The surface this binder covered on the SpoVT-AbrB domain-containing protein from Bacillaceae was built mostly from β-strands. A patch rich in isoleucine lay at its center, bordered by the target's N-terminus, its C-terminal tail and loops carrying charged side chains.

The target sequence: MSVVLNKFYDNKKGYFHIPVVWREEFQFEIGEKVGVDVKDGIIIIDKMNERRFTPIIGVKGRLTIPLEIRQELKSHTYQLIAIQETEQFILTPA

The starting design, an 82-residue minibinder: MKLTKKEAEKIFDKVFKKLQKKLEKSPEGLYLIVKIGFYYDEDKDAYVGYIFYELKDGDVGILKVTIDAKTGKVTLRDALKN

This is the structural model for those sequences.
Amino acid sequence: MSVVLNKFYDNKKGYFHIPVVWREEFQFEIGEKVGVDVKDGIIIIDKMNERRFTPIIGVKGRLTIPLEIRQELKSHTYQLIAIQETEQFILTPA
Amino acid sequence: MKLTKKEAEKIFDKVFKKLQKKLEKSPEGLYLIVKIGFYYDEDKDAYVGYIFYELKDGDVGILKVTIDAKTGKVTLRDALKN
Repeated sequence: MSVVLNKFYDNKKGYFHIPVVWREEFQFEIGEKVGVDVKDGIIIIDKMNERRFTPIIGVKGRLTIPLEIRQELKSHTYQLIAIQETEQFILTPA
Repeated sequence: MKLTKKEAEKIFDKVFKKLQKKLEKSPEGLYLIVKIGFYYDEDKDAYVGYIFYELKDGDVGILKVTIDAKTGKVTLRDALKN
């Protein structure tokens, strides 16, 4: 089951906060590394070992999108999707 | 003449409805389908939109729909599983 969330990432800011309910559901803990990648204009966030970048989840669940990814993106605003089956977050242009 | 955003969005809507009908008839069956975003890409001179879907067996996809602004030609790419 997957949910399109009412949560948005602004590429002018370069970070967003992962909602606490979903951080707890996927066990994305503050202080942990998570994998971040970009494919076809969407940002993929999960715990797979082979992602291009591994930023650390900051206070209040803050995740900073790597500058290299920010420079690739064509849209300013991205909507968050949570995919339960694979424990992934996706940011899709909104 | 170059397509306006409104004209391209109508094309995107048609692509969405066609995909919805196809997936509803699939053996897995369609659980959820939504349109997400729609923007103009200056570098490609094209409009881009995304379609998120989930099948009843839990399989998911995100299709990147690209519409050429001059011709209206539609290109589809699976952005999640490519």

All structures and binding outcomes here were computed, and none was measured in an assay. Each mutant was made from the best design so far, called the template, and compared with it. Edits always refer to the binder.

## Lys64→His

Lys64, on the binder's fourth strand, rested against target Asp40. The Lys64→His mutant was predicted to bind less avidly than the template. It could not be placed on the target with confidence, but a shorter, mostly neutral histidine may be a poorer neighbor for an aspartate.

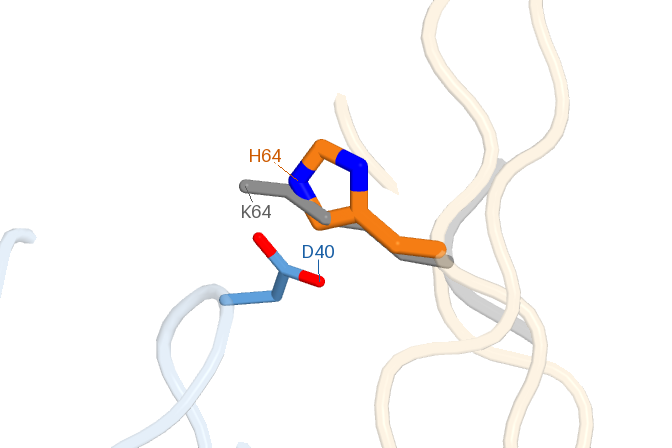
Lys64→His beside target Asp40, with the old side chain in gray, the new one in orange and the target in blue. In every panel, a dashed line is a polar contact in that particular model; the discussion ignores those that don't recur across predictions.

## Glu54→His and Arg77→Met

Glu54, on the third strand, hydrogen-bonded to target Met1 and Ser2, while Arg77, on the fifth, formed a salt bridge with target Asp40. Glu54→His with Arg77→Met left the binder's modelled hold far looser. No reliable complex emerged. Methionine cannot form a salt bridge, and histidine may suit the target's N-terminus poorly, so either edit could have been responsible.

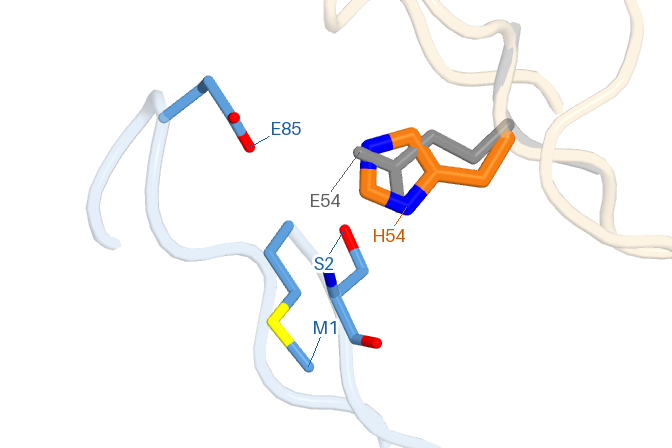
Glu54→His overlaid on the template's pose, with target Met1, Ser2 and Glu85.

## Glu54→Asp and Arg77→Lys

Glu54→Asp and Arg77→Lys changed the same pair, facing the target's N-terminus and Asp40, while keeping both charges. With these edits, the predicted association deteriorated. Lys77 preserved the salt bridge and Asp54 still hydrogen-bonded to target Ser2, but it did not reach target Met1. Binder Ile36 also lost touch with target Val4. Shorter reach may have mattered, though the loss could not be assigned to either edit.

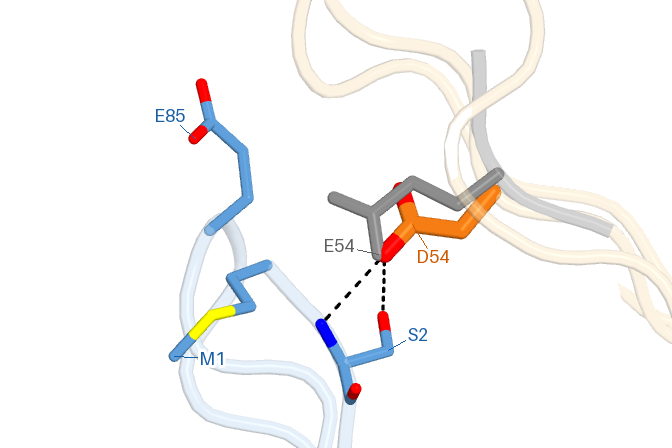
Glu54→Asp with target Met1, Ser2 and Glu85.

## Val34→Ala and Ala79→Leu

Val34, on the first strand, only grazed target Val4, and the loop residue Ala79 sat against target Ile42. Were the binder to take on Val34→Ala and Ala79→Leu, the expected result would be a large loss of binding. The mutant's placement was uncertain. Leucine may have crowded a spot sized for a methyl group, or trimming the valine may have weakened the binder's own sheet.

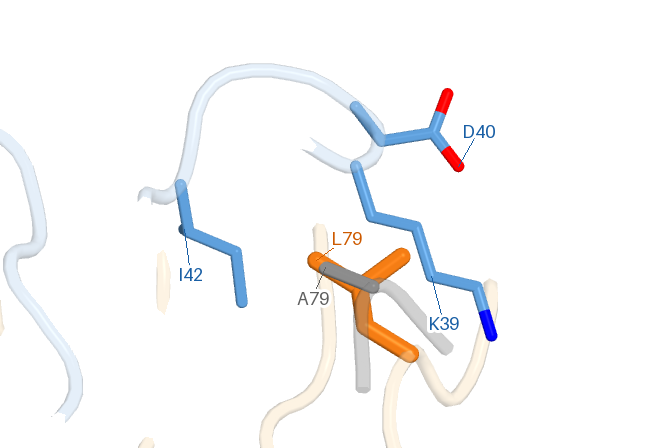
Ala79→Leu near target Lys39, Asp40 and Ile42.

## Tyr50→Gln and Phe52→Thr

Both aromatic residues projected from the third strand. Tyr50 lay against target Ile42, Thr92 and Pro93 and hydrogen-bonded to the backbone of target Asp40, while Phe52 covered target Ser2, Val4 and Ile81. In the prediction, Tyr50→Gln with Phe52→Thr appeared to impair binding severely. There was no trustworthy structure to inspect, but smaller, polar side chains probably left the hydrophobic center poorly covered.

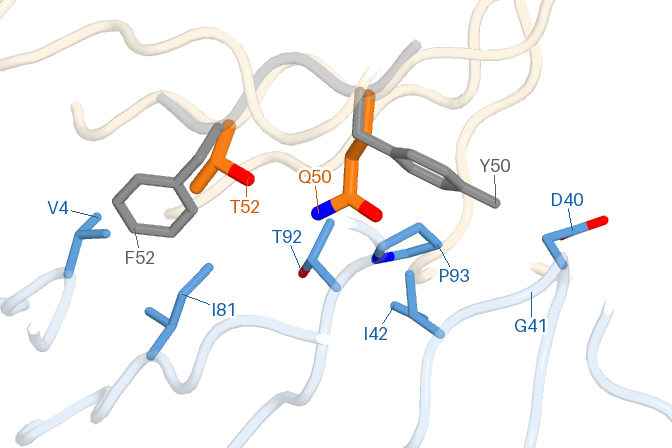
Tyr50→Gln and Phe52→Thr overlaid on the template's pose, with target Val4, Asp40, Ile42, Ile81, Thr92 and Pro93.

## Tyr39→Ile and Val60→Asn

Tyr39, on the second strand, leaned on target Pro93, and Val60, on the fourth, met target Ile83. Tyr39→Ile with Val60→Asn was predicted to strongly disfavor complex formation, and no dependable arrangement was found. Aromatic rings stack well on proline, and asparagine is a poor match for isoleucine, so both edits could have cost nonpolar contact.

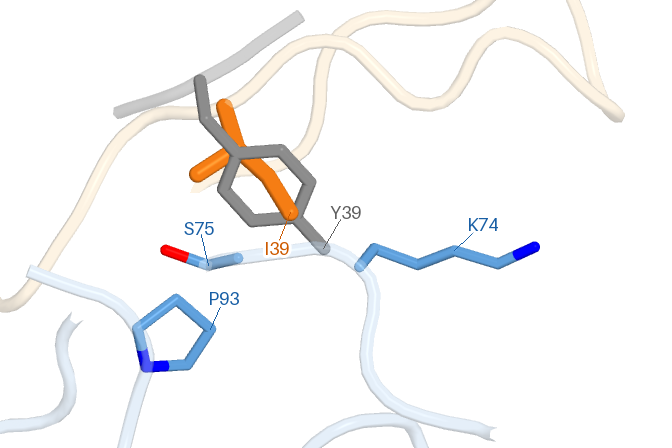
Tyr39→Ile with target Lys74, Ser75 and Pro93.

## Gly37→Asp

Gly37 sat in a binder loop, just brushing target Pro93 and Ala94. The Gly37→Asp mutant was expected to bind far less avidly than the template. Its position on the target was unresolved. There may have been no room for a side chain, especially an acidic one near the target's C-terminus, or the loop may have needed glycine's backbone freedom.

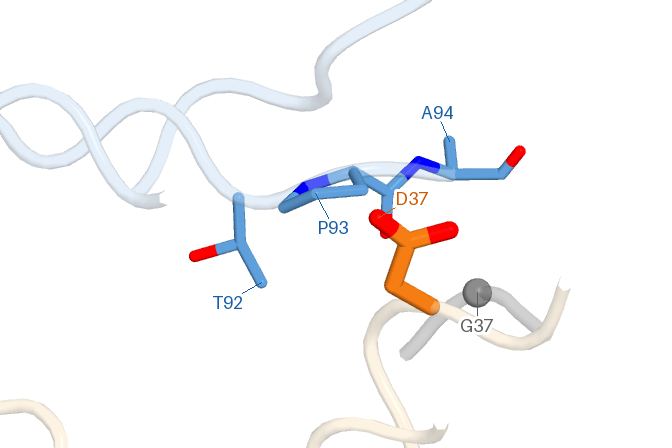
Gly37→Asp overlaid on the template's pose, with target Thr92, Pro93 and Ala94.

## Leu32→Lys

Leu32, on the first strand, made only glancing contact with target Ser2. Leu32→Lys left the predicted hold tighter, and this mutant became the template. Lys32 hydrogen-bonded to the backbone of target Ser2, suggesting that a long hydrogen-bond donor suited this polar edge better than a hydrocarbon. Elsewhere, binder Asp78 and Ala79 gained backbone hydrogen bonds to target Lys39, while binder Ile36 slipped off target Val4.

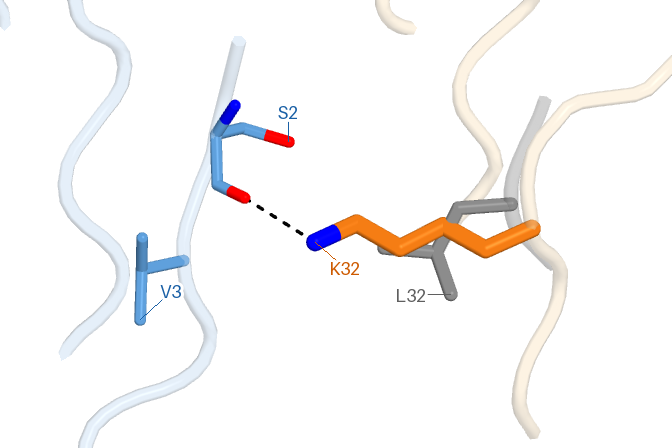
Leu32→Lys beside target Ser2 and Val3.

## Tyr39→Gln and Lys81→Tyr

In the new template, Tyr39 touched target Lys74 and Pro93, and the loop residue Lys81 made a backbone hydrogen bond to target Lys39. With Tyr39→Gln and Lys81→Tyr, the computed association deteriorated sharply, leaving no credible model of the complex. Both mutants lacking the Tyr39 ring had now fared badly, which hinted at its value, although each carried another edit.

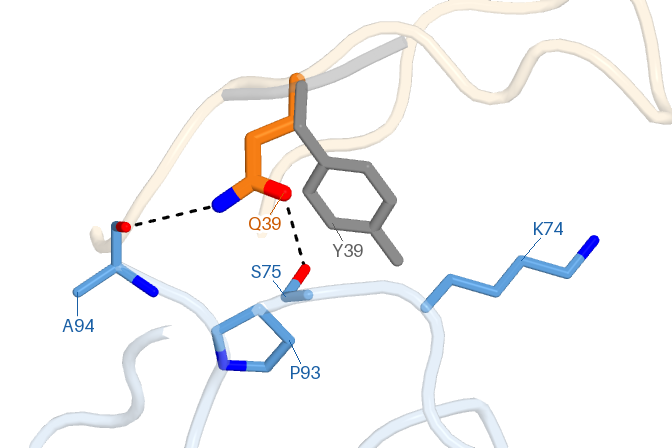
Tyr39→Gln with target Lys74, Ser75, Pro93 and Ala94.

## Arg77→Asn

Arg77 formed its salt bridge with target Asp40 but also lay near the like charge of target Lys39. Were the binder to adopt Arg77→Asn, the predicted result would be a loss of binding. The short, neutral Asn77 scarcely reached the aspartate. The salt bridge was apparently worth more than any relief from repulsion.

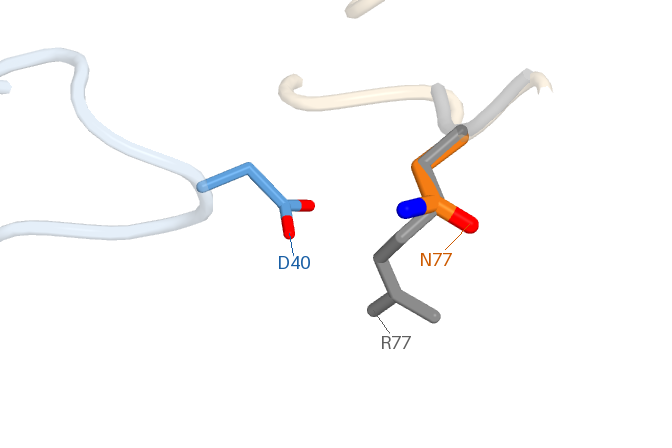
Arg77→Asn opposite target Asp40.

## Ile36→Met and Tyr47→Trp

Ile36, on the first strand, touched target Thr92, while Tyr47, on the third, had no consistent target contact. Ile36→Met with Tyr47→Trp appeared to improve modelled binding greatly, and both edits were carried forward.

Met36 spread across target Gln79, Ile81 and Thr92. Binder Gly37 gained a backbone-to-backbone hydrogen bond with target Pro93, and binder Ile62 met target Ile42. Flexible, unbranched methionine plausibly followed the surface better than isoleucine. Trp47 made no lasting contact with the target, but an effect through the binder's fold could not be excluded.

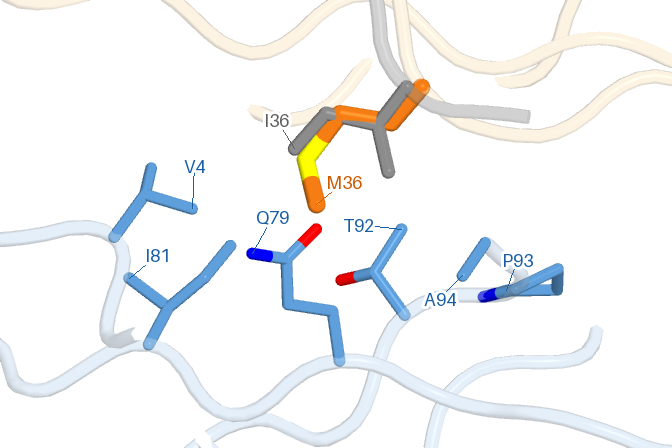
Ile36→Met with target Val4, Gln79, Ile81, Thr92 and Pro93.

## Phe52→Leu and Glu54→Asp

Phe52 still covered target Ser2, Val4 and Ile81, and Glu54 touched target Met1 and hydrogen-bonded to target Ser2. Phe52→Leu with Glu54→Asp was predicted to favor complex formation, and the pair joined the template.

Leu52 touched only target Ser2, while Asp54 kept the hydrogen bonds and nestled against both of the target's first residues. Binder Tyr31 now met target Met1, binder Gly58 bonded to it backbone to backbone, and binder Lys32 added a hydrogen bond to target Ser2. The smaller side chains may have let the N-terminus settle closer. Glu54→Asp had earlier been part of a losing pair, so its value may depend on its neighbors.

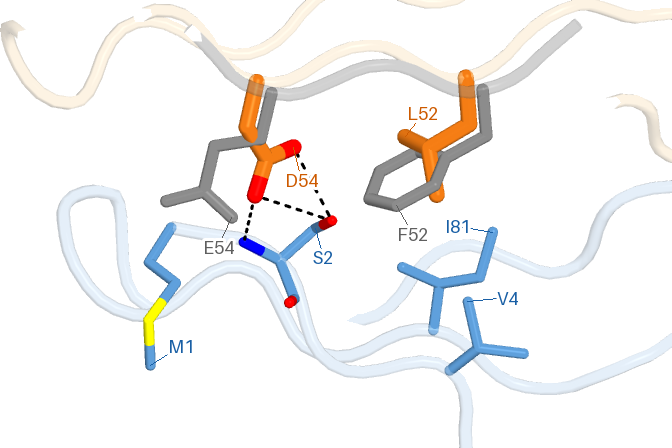
Phe52→Leu and Glu54→Asp with target Met1, Ser2, Val4 and Ile81.

## Asp54→Leu and Leu80→Phe

Asp54 held target Met1 and Ser2, and Leu80, in the binder's last loop, rested on target Ile90. The mutant with Asp54→Leu and Leu80→Phe was predicted to bind far less avidly than the template. Phe80 reached target Ile83, Gln88 and Ile90, but Leu54 hardly touched target Ser2, and binder Lys32 and Leu52 lost their hold on that serine too. Dismantling the polar network probably outweighed any added packing.

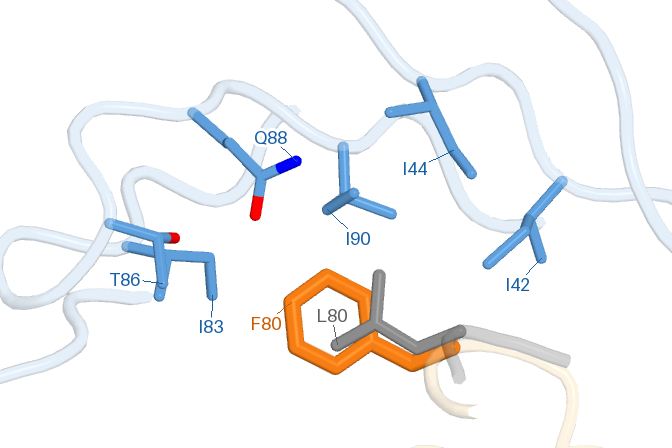
Leu80→Phe among target Ile42, Ile44, Ile83, Gln88 and Ile90.

## Ile62→Thr and Lys64→Arg

On the fourth strand, Ile62 contacted target Ile90 and Lys64 lay against target Asp40. Ile62→Thr with Lys64→Arg left the computed hold looser. Arg64 gained a salt bridge with the aspartate, and binder Leu80 picked up target Ile44. However, Thr62 met target Ile42 in place of Ile90, and binder Asp78 lost its backbone hydrogen bond to target Lys39. The new ion pair perhaps could not make up for that loss and a hydroxyl among isoleucines.

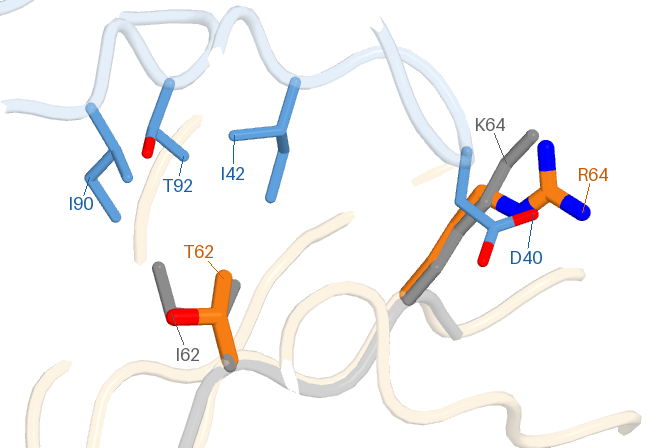
Ile62→Thr and Lys64→Arg with target Asp40, Ile42, Ile90 and Thr92.

## Asp54→Thr

Asp54→Thr altered only the aspartate that engaged target Met1 and Ser2. With this edit, the modelled association deteriorated. Thr54 still touched the methionine and hydrogen-bonded to the serine's side chain, but the bond to its backbone disappeared, as did binder Leu52's contact with it. A lone hydroxyl seemed unable to replace a carboxylate, which can engage side chain and backbone together.

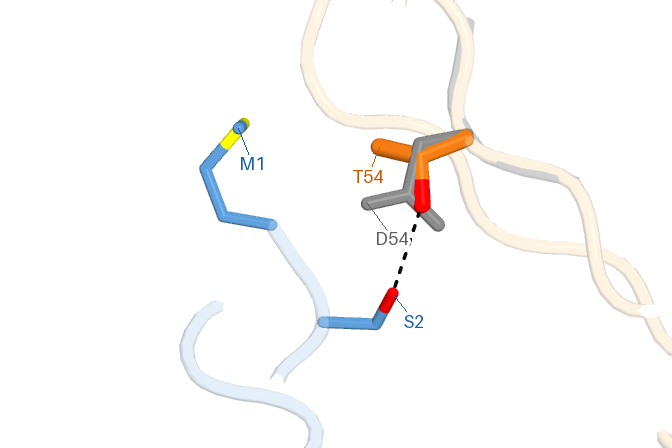
Asp54→Thr beside target Met1 and Ser2.

## Asp54→Tyr and Leu80→Glu

Asp54 faced the target's N-terminus, and Leu80 made nonpolar contact with target Ile90. Were the binder to take on Asp54→Tyr and Leu80→Glu, a large loss of binding would be expected. The complex could not be modelled reliably. Tyrosine may have been too bulky for the N-terminal network, and glutamate would have brought a charge to a hydrophobic patch.

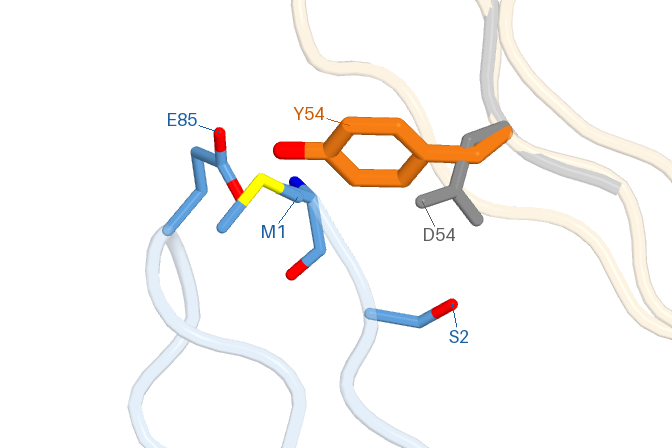
Asp54→Tyr overlaid on the template's pose, with target Met1, Ser2 and Glu85.

## Ala79→Tyr and Leu80→Met

The loop neighbors Ala79 and Leu80 touched target Ile42 and Ile90, respectively. Ala79→Tyr with Leu80→Met appeared to impair predicted binding greatly. Tyr79 hydrogen-bonded to target Asp40 and kept contact with target Ile42, but Met80 merely skimmed target Ile83 and Gln88. Binder Met36 and Tyr50 both came away from target Thr92, and binder Asp78 lost its bond to target Lys39. As with the earlier leucine, bulk at position 79 may have pushed the surfaces apart, though it was never tested alone.

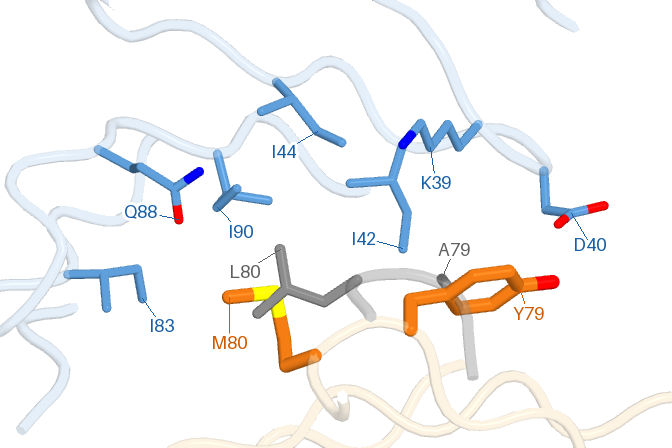
Ala79→Tyr and Leu80→Met with target Lys39, Asp40, Ile42, Ile83, Gln88 and Ile90.

## Met36→Tyr

Met36 lay across target Gln79, Ile81 and Thr92. Met36→Tyr was computed to strongly disfavor complex formation. Tyr36 kept those partners and added target Val4, while binder Tyr50 lost contact with target Thr92. The contacts did not explain so large a drop, though a rigid ring may have fitted less comfortably than methionine.

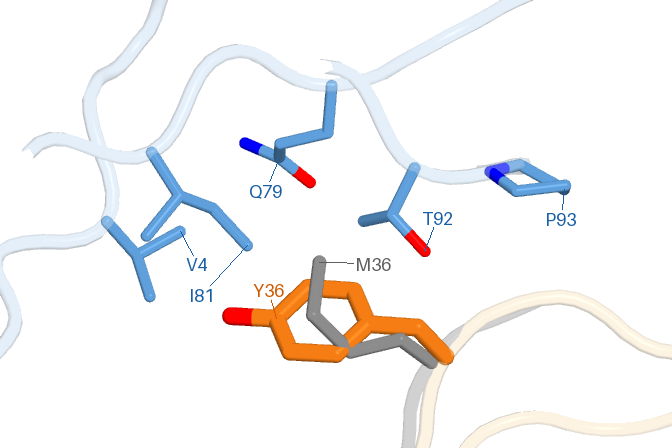
Met36→Tyr with target Val4, Gln79, Ile81, Thr92 and Pro93.

## Asn82→Glu

Asn82, at the binder's C-terminus, lightly touched target Lys39. The Asn82→Glu mutant was predicted to bind about as well as the template and was not kept. Glu82 found no stable partner on the target, and binder Arg77 came near the like charge of target Lys39 again. This terminal side chain probably contributed little either way.

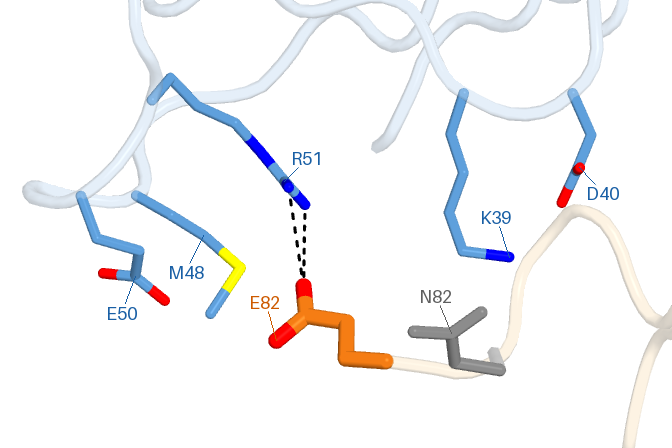
Asn82→Glu with target Lys39, Asp40, Met48, Glu50 and Arg51.

## What this target wants from a binder

The best design was the template established by Phe52→Leu and Glu54→Asp, which also carried Leu32→Lys, Ile36→Met and Tyr47→Trp. It was predicted to bind far better than the starting design, with a confidently modelled interface.

Its sequence: MKLTKKEAEKIFDKVFKKLQKKLEKSPEGLYKIVKMGFYYDEDKDAWVGYILYDLKDGDVGILKVTIDAKTGKVTLRDALKN

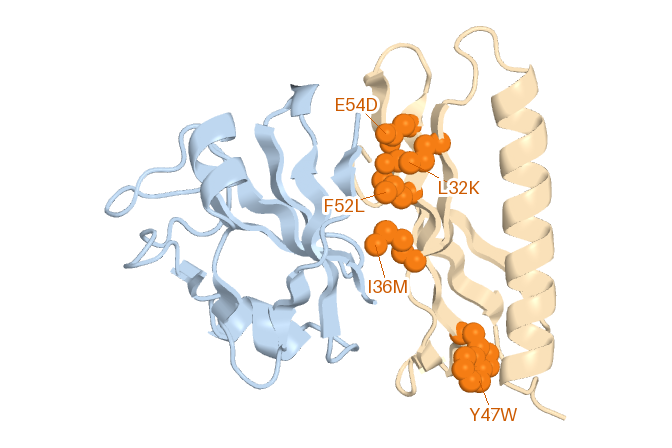
The final complex, with the target in pale blue, the binder in pale orange and side chains that differ from the start as orange spheres.

At the target's N-terminus, the predictions favored a compact polar network. Binder Lys32 and Asp54 hydrogen-bonded to target Ser2, with Leu52 alongside, while binder Tyr31 and the Gly58 backbone held target Met1. Position 54 did best with a carboxylate: threonine fell short on its own, and histidine, leucine and tyrosine each belonged to a pair that fared much worse.

Across the center, they favored nonpolar side chains of fitting size. These were a flexible methionine at binder position 36 over target Gln79, Ile81 and Thr92, tyrosines at 39 and 50 around target Pro93, and binder Val60, Ile62, Ala79 and Leu80 against the target's isoleucines. Much of that evidence came from paired edits, so it is firmer for the group than for any one member. At the rim, the favored design kept complementary charges, with binder Arg77 and Lys64 by target Asp40 and binder Asp43 by target Lys74.

The predictions argued against tyrosine at binder position 36, aspartate in place of Gly37 and giving up the salt bridge at 77. More tentatively, they disfavored bulk at 79 and polar replacements over the hydrophobic center. Several mutants gained contacts at the edited position, lost others elsewhere and were predicted to bind worse, so a new contact is best judged alongside the rest of the interface.